Substitutions in a minibinder against a FeoA family protein

The target is a FeoA family protein from Bacillales.

Target sequence: MKLTENFVGKQVRITDVSSVSDLVKRRLVDFGIMEGTVIKLKKTLPFGGPFTIESEGQWIAIRRREALNIQVEAVV

Starting binder sequence: SEIYSDVIRIKKLTFNGRIYRYFIELAEDGKHVILSIISENGNAFVLTFLKSLGKYITEKFTRKVIAIIEALGLTKDIEIPPKESEKILKLQ

A model of the two together, with the target as the first chain:
């Protein structure tokens, strides 16, 4: 499922980032975020604004158009 | 270059015993910057500036973000319904 299809507070594991731009992949890796990383959705900003996520205590904003290309799975 | 990023670190500040999170992004028009402030109770406040003005709102200018929080009365937002606190303000 897409990252953008999840509720605030849900934890998900990133499964595929092959469709995001190379610059975004590099930025995510710089923040320690890659396939297999567990993240938590913190806030969706109004009017099509960015997705905010948390990974290991860091809060990160990802533009919605890039977030649409991130696949995730539920964490049991 | 950081203003063109699609992945932005959200900064944290503590003011008057409350936690605020914020970040600045370049608007898609390339002419404005957008400051987003997320209060502890989950309310979000979105402010838009001309790019020339927004360059003074950085991690090193935390006092300017605090001044905005204080001037807009965001320290009292715990009594305001979330929808009414989600405003877009344009400063010039």
């Amino acid at each position: 499922m897409k990252l953008t299809e999840n509720f605030v507070g849900k934890q998900v594991r990133i499964t595929d980032v092959s469709s995001v731009s190379d610059l975004v992949k590099r930025r995510l890796v710089d923040f320690g975020i890659m396939e297999g990383t567990v993240i938590k959705l913190k806030k969706t900003l109004p009017f099509g604004g960015p997705f905010t996520i948390e990974s290991e205590g860091q809060w990160i904003a990802i533009r919605r158009r890039e977030a649409l290309n991130i696949q995730v799975e539920a964490v049991v | 270059s950081e203003i063109y990023s699609d992945v932005i670190r959200i900064k944290k500040l503590t003011f008057n015993g409350r936690i605020y999170r914020y970040f600045i992004e370049l608007a898609e028009d390339g002419k404005h910057v957008i400051l987003s402030i997320i209060s502890e109770n989950g309310n979000a406040f979105v402010l838009t500036f001309l790019k020339s003005l927004g360059k003074y709102i950085t991690e090193k200018f935390t006092r300017k973000v605090i001044a905005i929080i204080e001037a807009l009365g965001l320290t009292k937002d715990i009594e305001i319904p979330p929808k009414e606190s989600e405003k877009i303000l344009k400063l010039q």

All structures and binding outcomes here are computed predictions, with no experimental measurements behind them.

1. The starting binder is the first template, the design against which a variant is judged. F23Y alters a strand residue that rests against target L45, P50, T52 and A61. In predicted binding, it is a large step backward, and the variant cannot be placed reliably on the target. The added hydroxyl may be hard to accommodate in this mostly nonpolar patch.

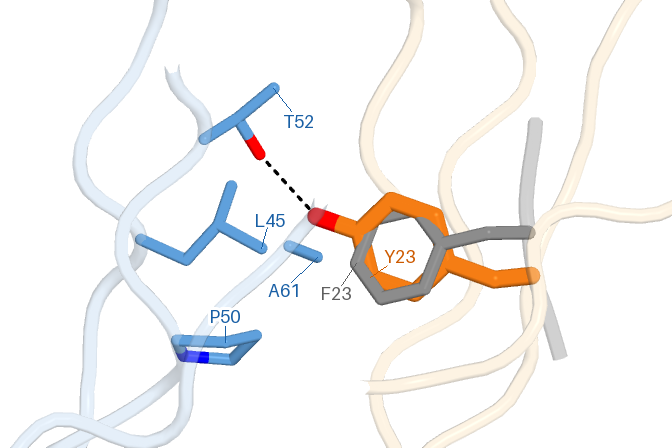
Binder F23Y beside target L45, P50, T52 and A61, with the old side chain gray, the new one orange and target residues blue. Here and below, any dashes link polar atoms that lie close in one sampled model; some don't hold up in repeat predictions, and the text doesn't count them.

2. R9P replaces an arginine in the binder's first strand that lies against target F31 and hydrogen-bonds to Q58. After this substitution, the binder is predicted to bind about as before. Proline keeps the F31 contact without the hydrogen bond, suggesting that the bond is dispensable in this template. R9 is retained.

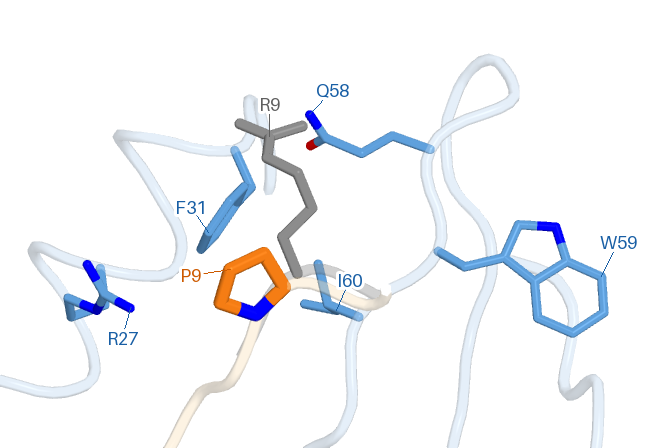
Binder R9P with target R27, F31, Q58, W59 and I60.

3. In R21K/I38R/I88V, binder R21 leans on target W59, I38 grazes K43 and T52, and I88 has no lasting contact. What the set produces is weaker predicted binding, with no dependable bound structure. Arginine at 38 could be repelled by target K43, but the three effects cannot be separated.

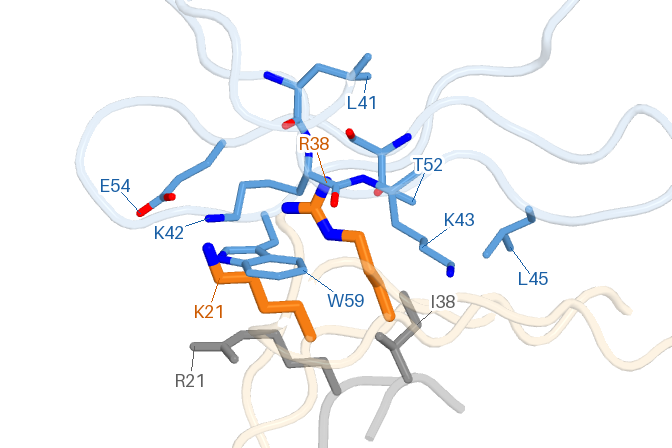
Binder I38R and R21K, overlaid on the template's pose, near target K43, L45, T52 and W59.

4. R9F puts an aromatic ring in place of the arginine that meets target F31 and Q58. The predicted outcome for engagement of the target is a large loss, and the binder's position becomes uncertain. Since proline is tolerated in this template, the ring's rigid bulk is a likelier cause than the missing hydrogen bond.

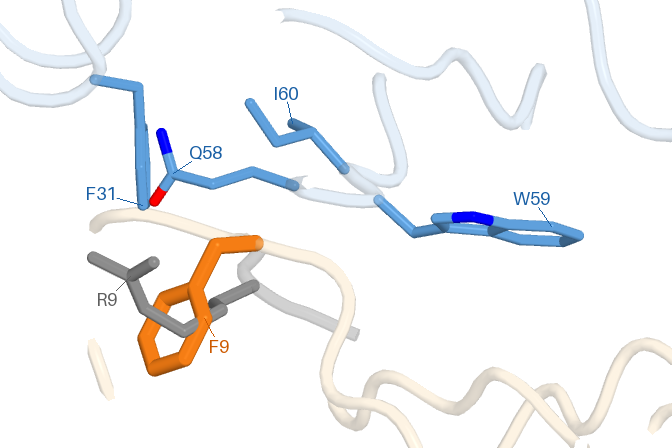
Binder R9F, overlaid on the template's pose, with target F31, Q58, W59 and I60.

5. I68L alters a residue in the binder's second helix that makes no persistent contact with the target. The change seems to do essentially nothing to predicted binding. Leucine also stays clear of the interface, which probably explains the result, and the template is kept.

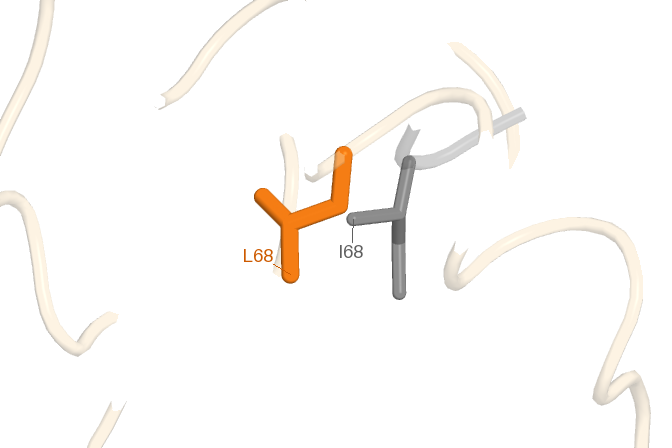
Binder I68L, with no target residue close enough to be drawn.

6. E2D/D6E/I8V involves binder E2, which forms a salt bridge with target R27, and I8, whose backbone hydrogen-bonds to that of A61. Binder D6 touches target V24, R63 and the like-charged E66, forms salt bridges with R63 and R65, and shares a backbone hydrogen bond with R63. The combination weakens predicted binding and yields no reliable pose. The charges are conserved, so altered side-chain reach may matter, although no single substitution can be blamed.

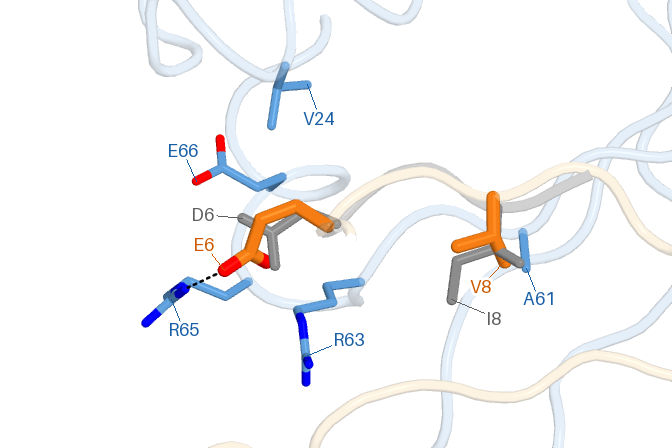
Binder D6E and I8V with target V24, A61, R63, R65 and E66.

7. F23M/E25D/E28D replaces the binder ring on the target's L45 and P50 patch and shortens two glutamates. Binder E25 touches target P50 and pairs with R63, while E28 pairs with R65. In terms of predicted binding, this is a step backward, and the complex is poorly defined. Loss of the flat ring or the shorter reach of the aspartates could each contribute.

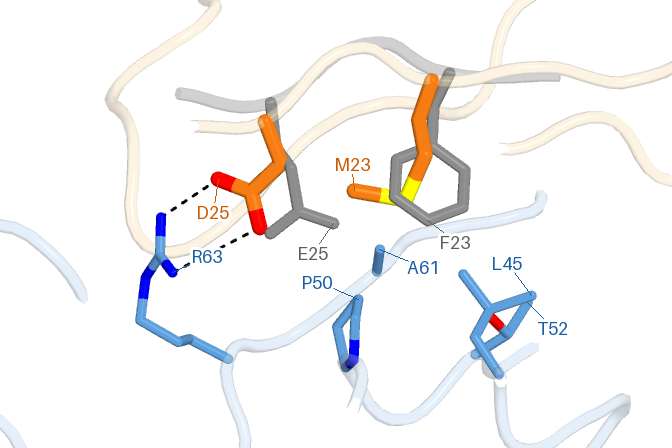
Binder F23M and E25D with target L45, P50, T52, A61 and R63.

8. I38L changes only the branching of a binder strand residue that brushes target K43 and T52. Afterward, the binder is expected to bind more loosely, and it finds no well-defined position. Such light contacts hardly explain the loss. Isoleucine's branch next to the backbone favors strands and may help support the binder's sheet.

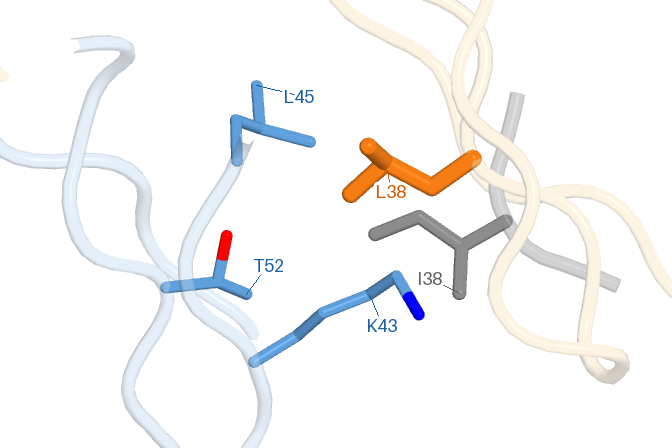
Binder I38L with target K43, L45 and T52.

9. E28L removes a glutamate in a binder loop that forms a salt bridge with target R65. What it produces is much tighter predicted binding, and the variant becomes the template. The leucine only skims target R63, but contacts appear elsewhere: binder A44 meets target P46, V46 meets F47, and D77 forms a salt bridge with K43. The gain may therefore come from a better seating of the whole binder more than from leucine's own contact.

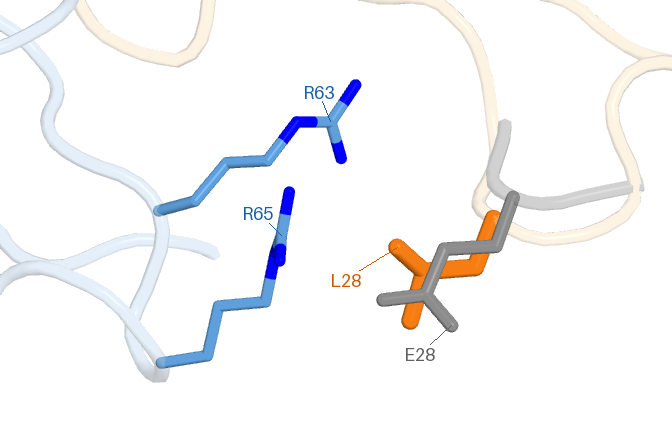
Binder E28L with target R63 and R65.

10. E25M, made on the new template, replaces the glutamate that lies against target P50 and pairs with R63. The predicted outcome is a large loss of engagement, with no trustworthy placement of the binder. Methionine cannot form the salt bridge, and in this variant apparently nothing makes up for it.

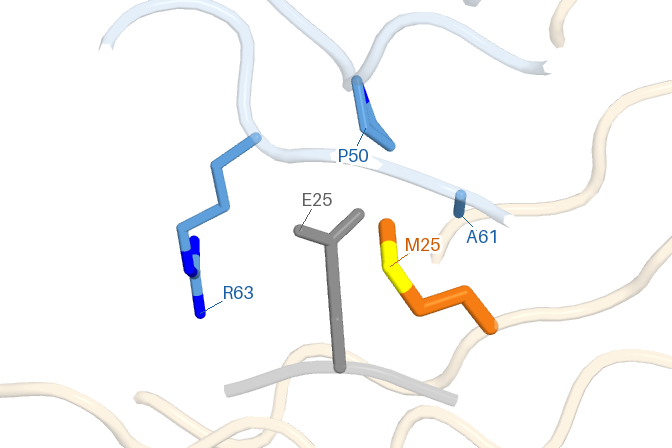
Binder E25M, overlaid on the template's pose, with target P50, A61 and R63.

11. In I8D/L26A/S36W, binder I8 and L26 hydrogen-bond through the backbone to target A61 and R63, respectively, and S36 lightly touches L45. The change seems to hurt predicted binding badly. Those hydrogen bonds survive, D8 pairs with target R27, W36 spreads over L45, P46, G49 and P50, and binder V7 reaches I62. However, binder D6 and D77 lose their salt bridges with target R65 and K43, and V7 loses its hydrogen bond to R27. The new contacts may come at the cost of the overall fit.

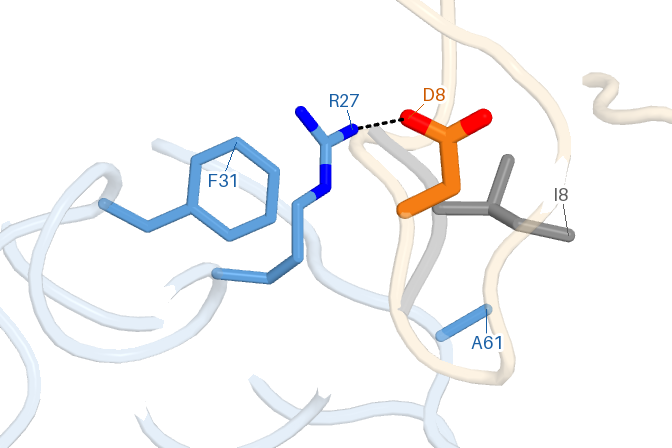
Binder I8D with target R27, F31 and A61.

12. R9M/R21E/L28H replaces the binder arginine at target F31 and Q58, the arginine at W59, and the leucine that skims R63. The set greatly weakens predicted binding and leaves the pose unresolved. Glutamate at 21 gives up a positive charge of the kind that suits a tryptophan ring, but its share of the loss is unknown.

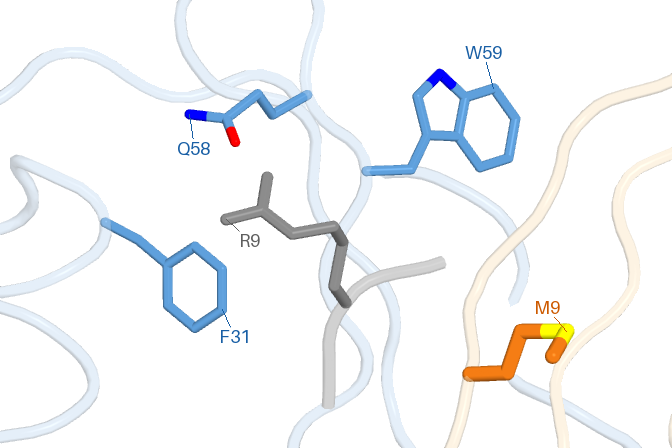
Binder R9M, overlaid on the template's pose, with target F31, Q58 and W59.

13. R9P again replaces the arginine touching target F31 and Q58, now on the template carrying E28L. In predicted binding, it is a large step backward. Proline still meets F31 and lacks the Q58 hydrogen bond, but binder A44 and V46 also lose target P46 and F47. Both contacts arrived with E28L, so proline may be incompatible with that seating despite being neutral in the starting design.

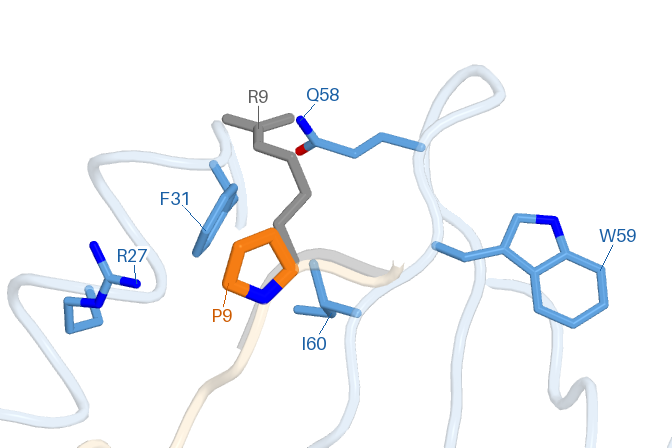
Binder R9P with target R27, F31, Q58, W59 and I60.

14. I10V/E25Y/L28E trims binder I10, which contacts target T52, W59, I60 and A61 and pairs with the W59 backbone. It also replaces the glutamate at target P50 and R63 and the leucine near R63. After these substitutions, the binder is predicted to bind far more loosely. V10 gives up only T52, Y25 lies against P50 and R63, and E28 forms salt bridges with R63 and R65. Binder I3 and S5 gain backbone hydrogen bonds to target R63, while I38 shifts from target L45 to W59. Binder A44 and V46 release target P46 and F47, which suggests that the benefit of E28L is undone, though no substitution is isolated.

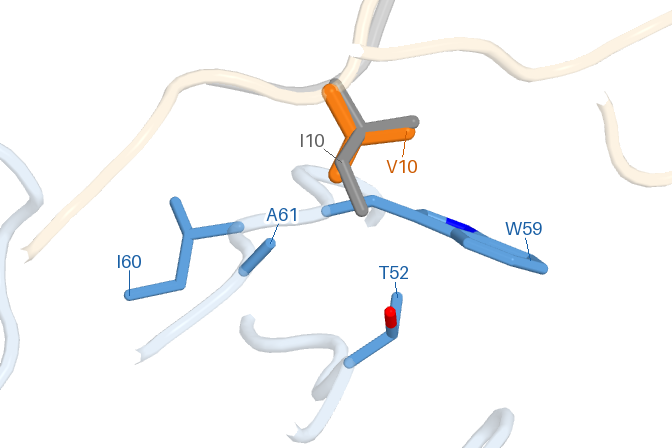
Binder I10V with target T52, W59, I60 and A61.

15. I8V alone shortens the binder residue whose backbone pairs with target A61. What it produces is much weaker predicted binding. The backbone bond persists and binder V7 gains target I62, but binder V46 loses F47. A small shift in the strand may carry across the interface, although the local contacts do not explain so large an effect.

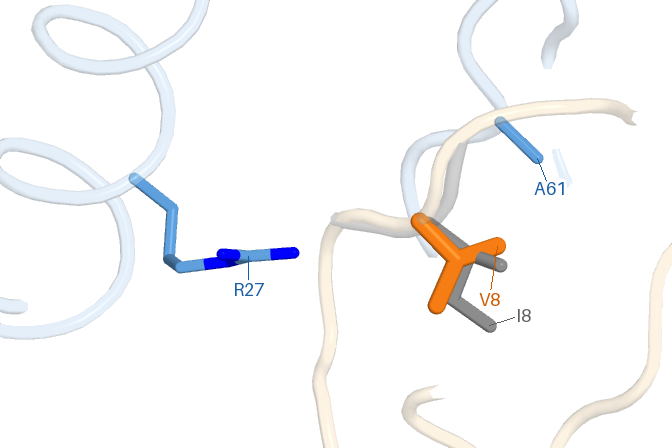
Binder I8V with target R27 and A61.

16. V46K puts a charge on the binder strand position that rests against target F47. The predicted outcome for engagement is a large loss. Lysine makes only glancing contact with target L45, P46, F47 and G49. This nonpolar stretch offers no opposite charge and probably suits compact valine better.

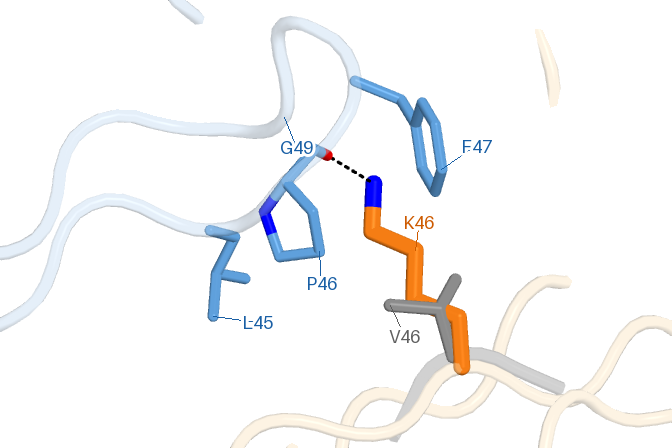
Binder V46K with target L45, P46, F47 and G49.

17. I8V/I10V/E25M shortens the binder isoleucines that pair with the target backbone at A61 and W59, and replaces the glutamate at P50 and R63. The change seems to help predicted binding, and the variant becomes the template. Both backbone pairings hold, V10 keeps target W59, I60 and A61, and M25 lies against P50 and R63. Binder F23 picks up target T52, which V10 no longer touches. I8V and E25M are each very damaging alone, so the substitutions appear to depend on one another, perhaps by making room for repacking around F23.

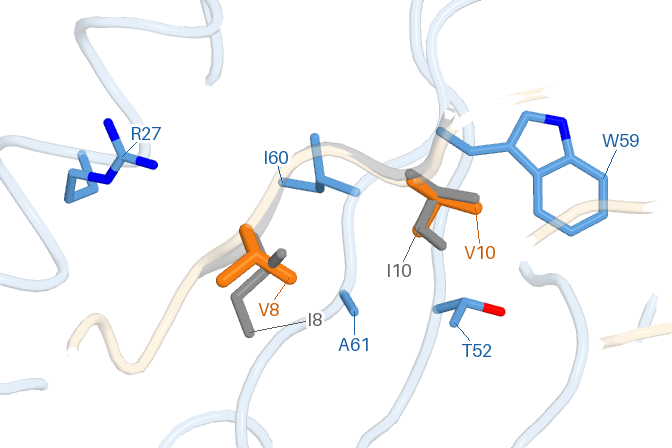
Binder I10V and I8V with target R27, T52, W59, I60 and A61.

The best design carries I8V/I10V/E25M/E28L. Its interface is modelled with confidence, and it is predicted to bind far better than the starting binder.

Final binder sequence: SEIYSDVVRVKKLTFNGRIYRYFIMLALDGKHVILSIISENGNAFVLTFLKSLGKYITEKFTRKVIAIIEALGLTKDIEIPPKESEKILKLQ

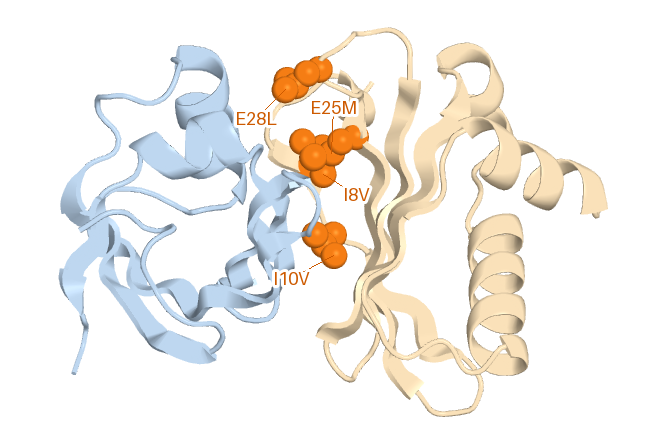
The final complex, with the target pale blue, the binder pale orange and side chains that differ from the start as orange spheres.

The predictions favor a binder that pairs its backbone with target W59, A61 and R63 through positions 10, 8 and 6. Nonpolar side chains flank this pairing: binder V7 covers target V24, R27, L28 and F31, and F23 covers L45, P50, T52 and A61. Compact A44 and V46 meet target P46 and F47, contacts that are lost in several much weaker variants. Isoleucine is preferred over leucine at binder position 38, and the arginines at 9 and 21 remain against target F31 and W59.

The best design keeps acidic residues at binder positions 2, 6 and 77, facing target R27, R63 with R65, and K43, respectively. A salt bridge is not always the favored choice, however: leucine outperforms glutamate at 28, and methionine at 25 is favored only alongside the valines at 8 and 10. The predictions argue against tyrosine at 23, lysine at 46, phenylalanine at 9, proline at 9 once L28 is present, and either I8V or E25M on its own.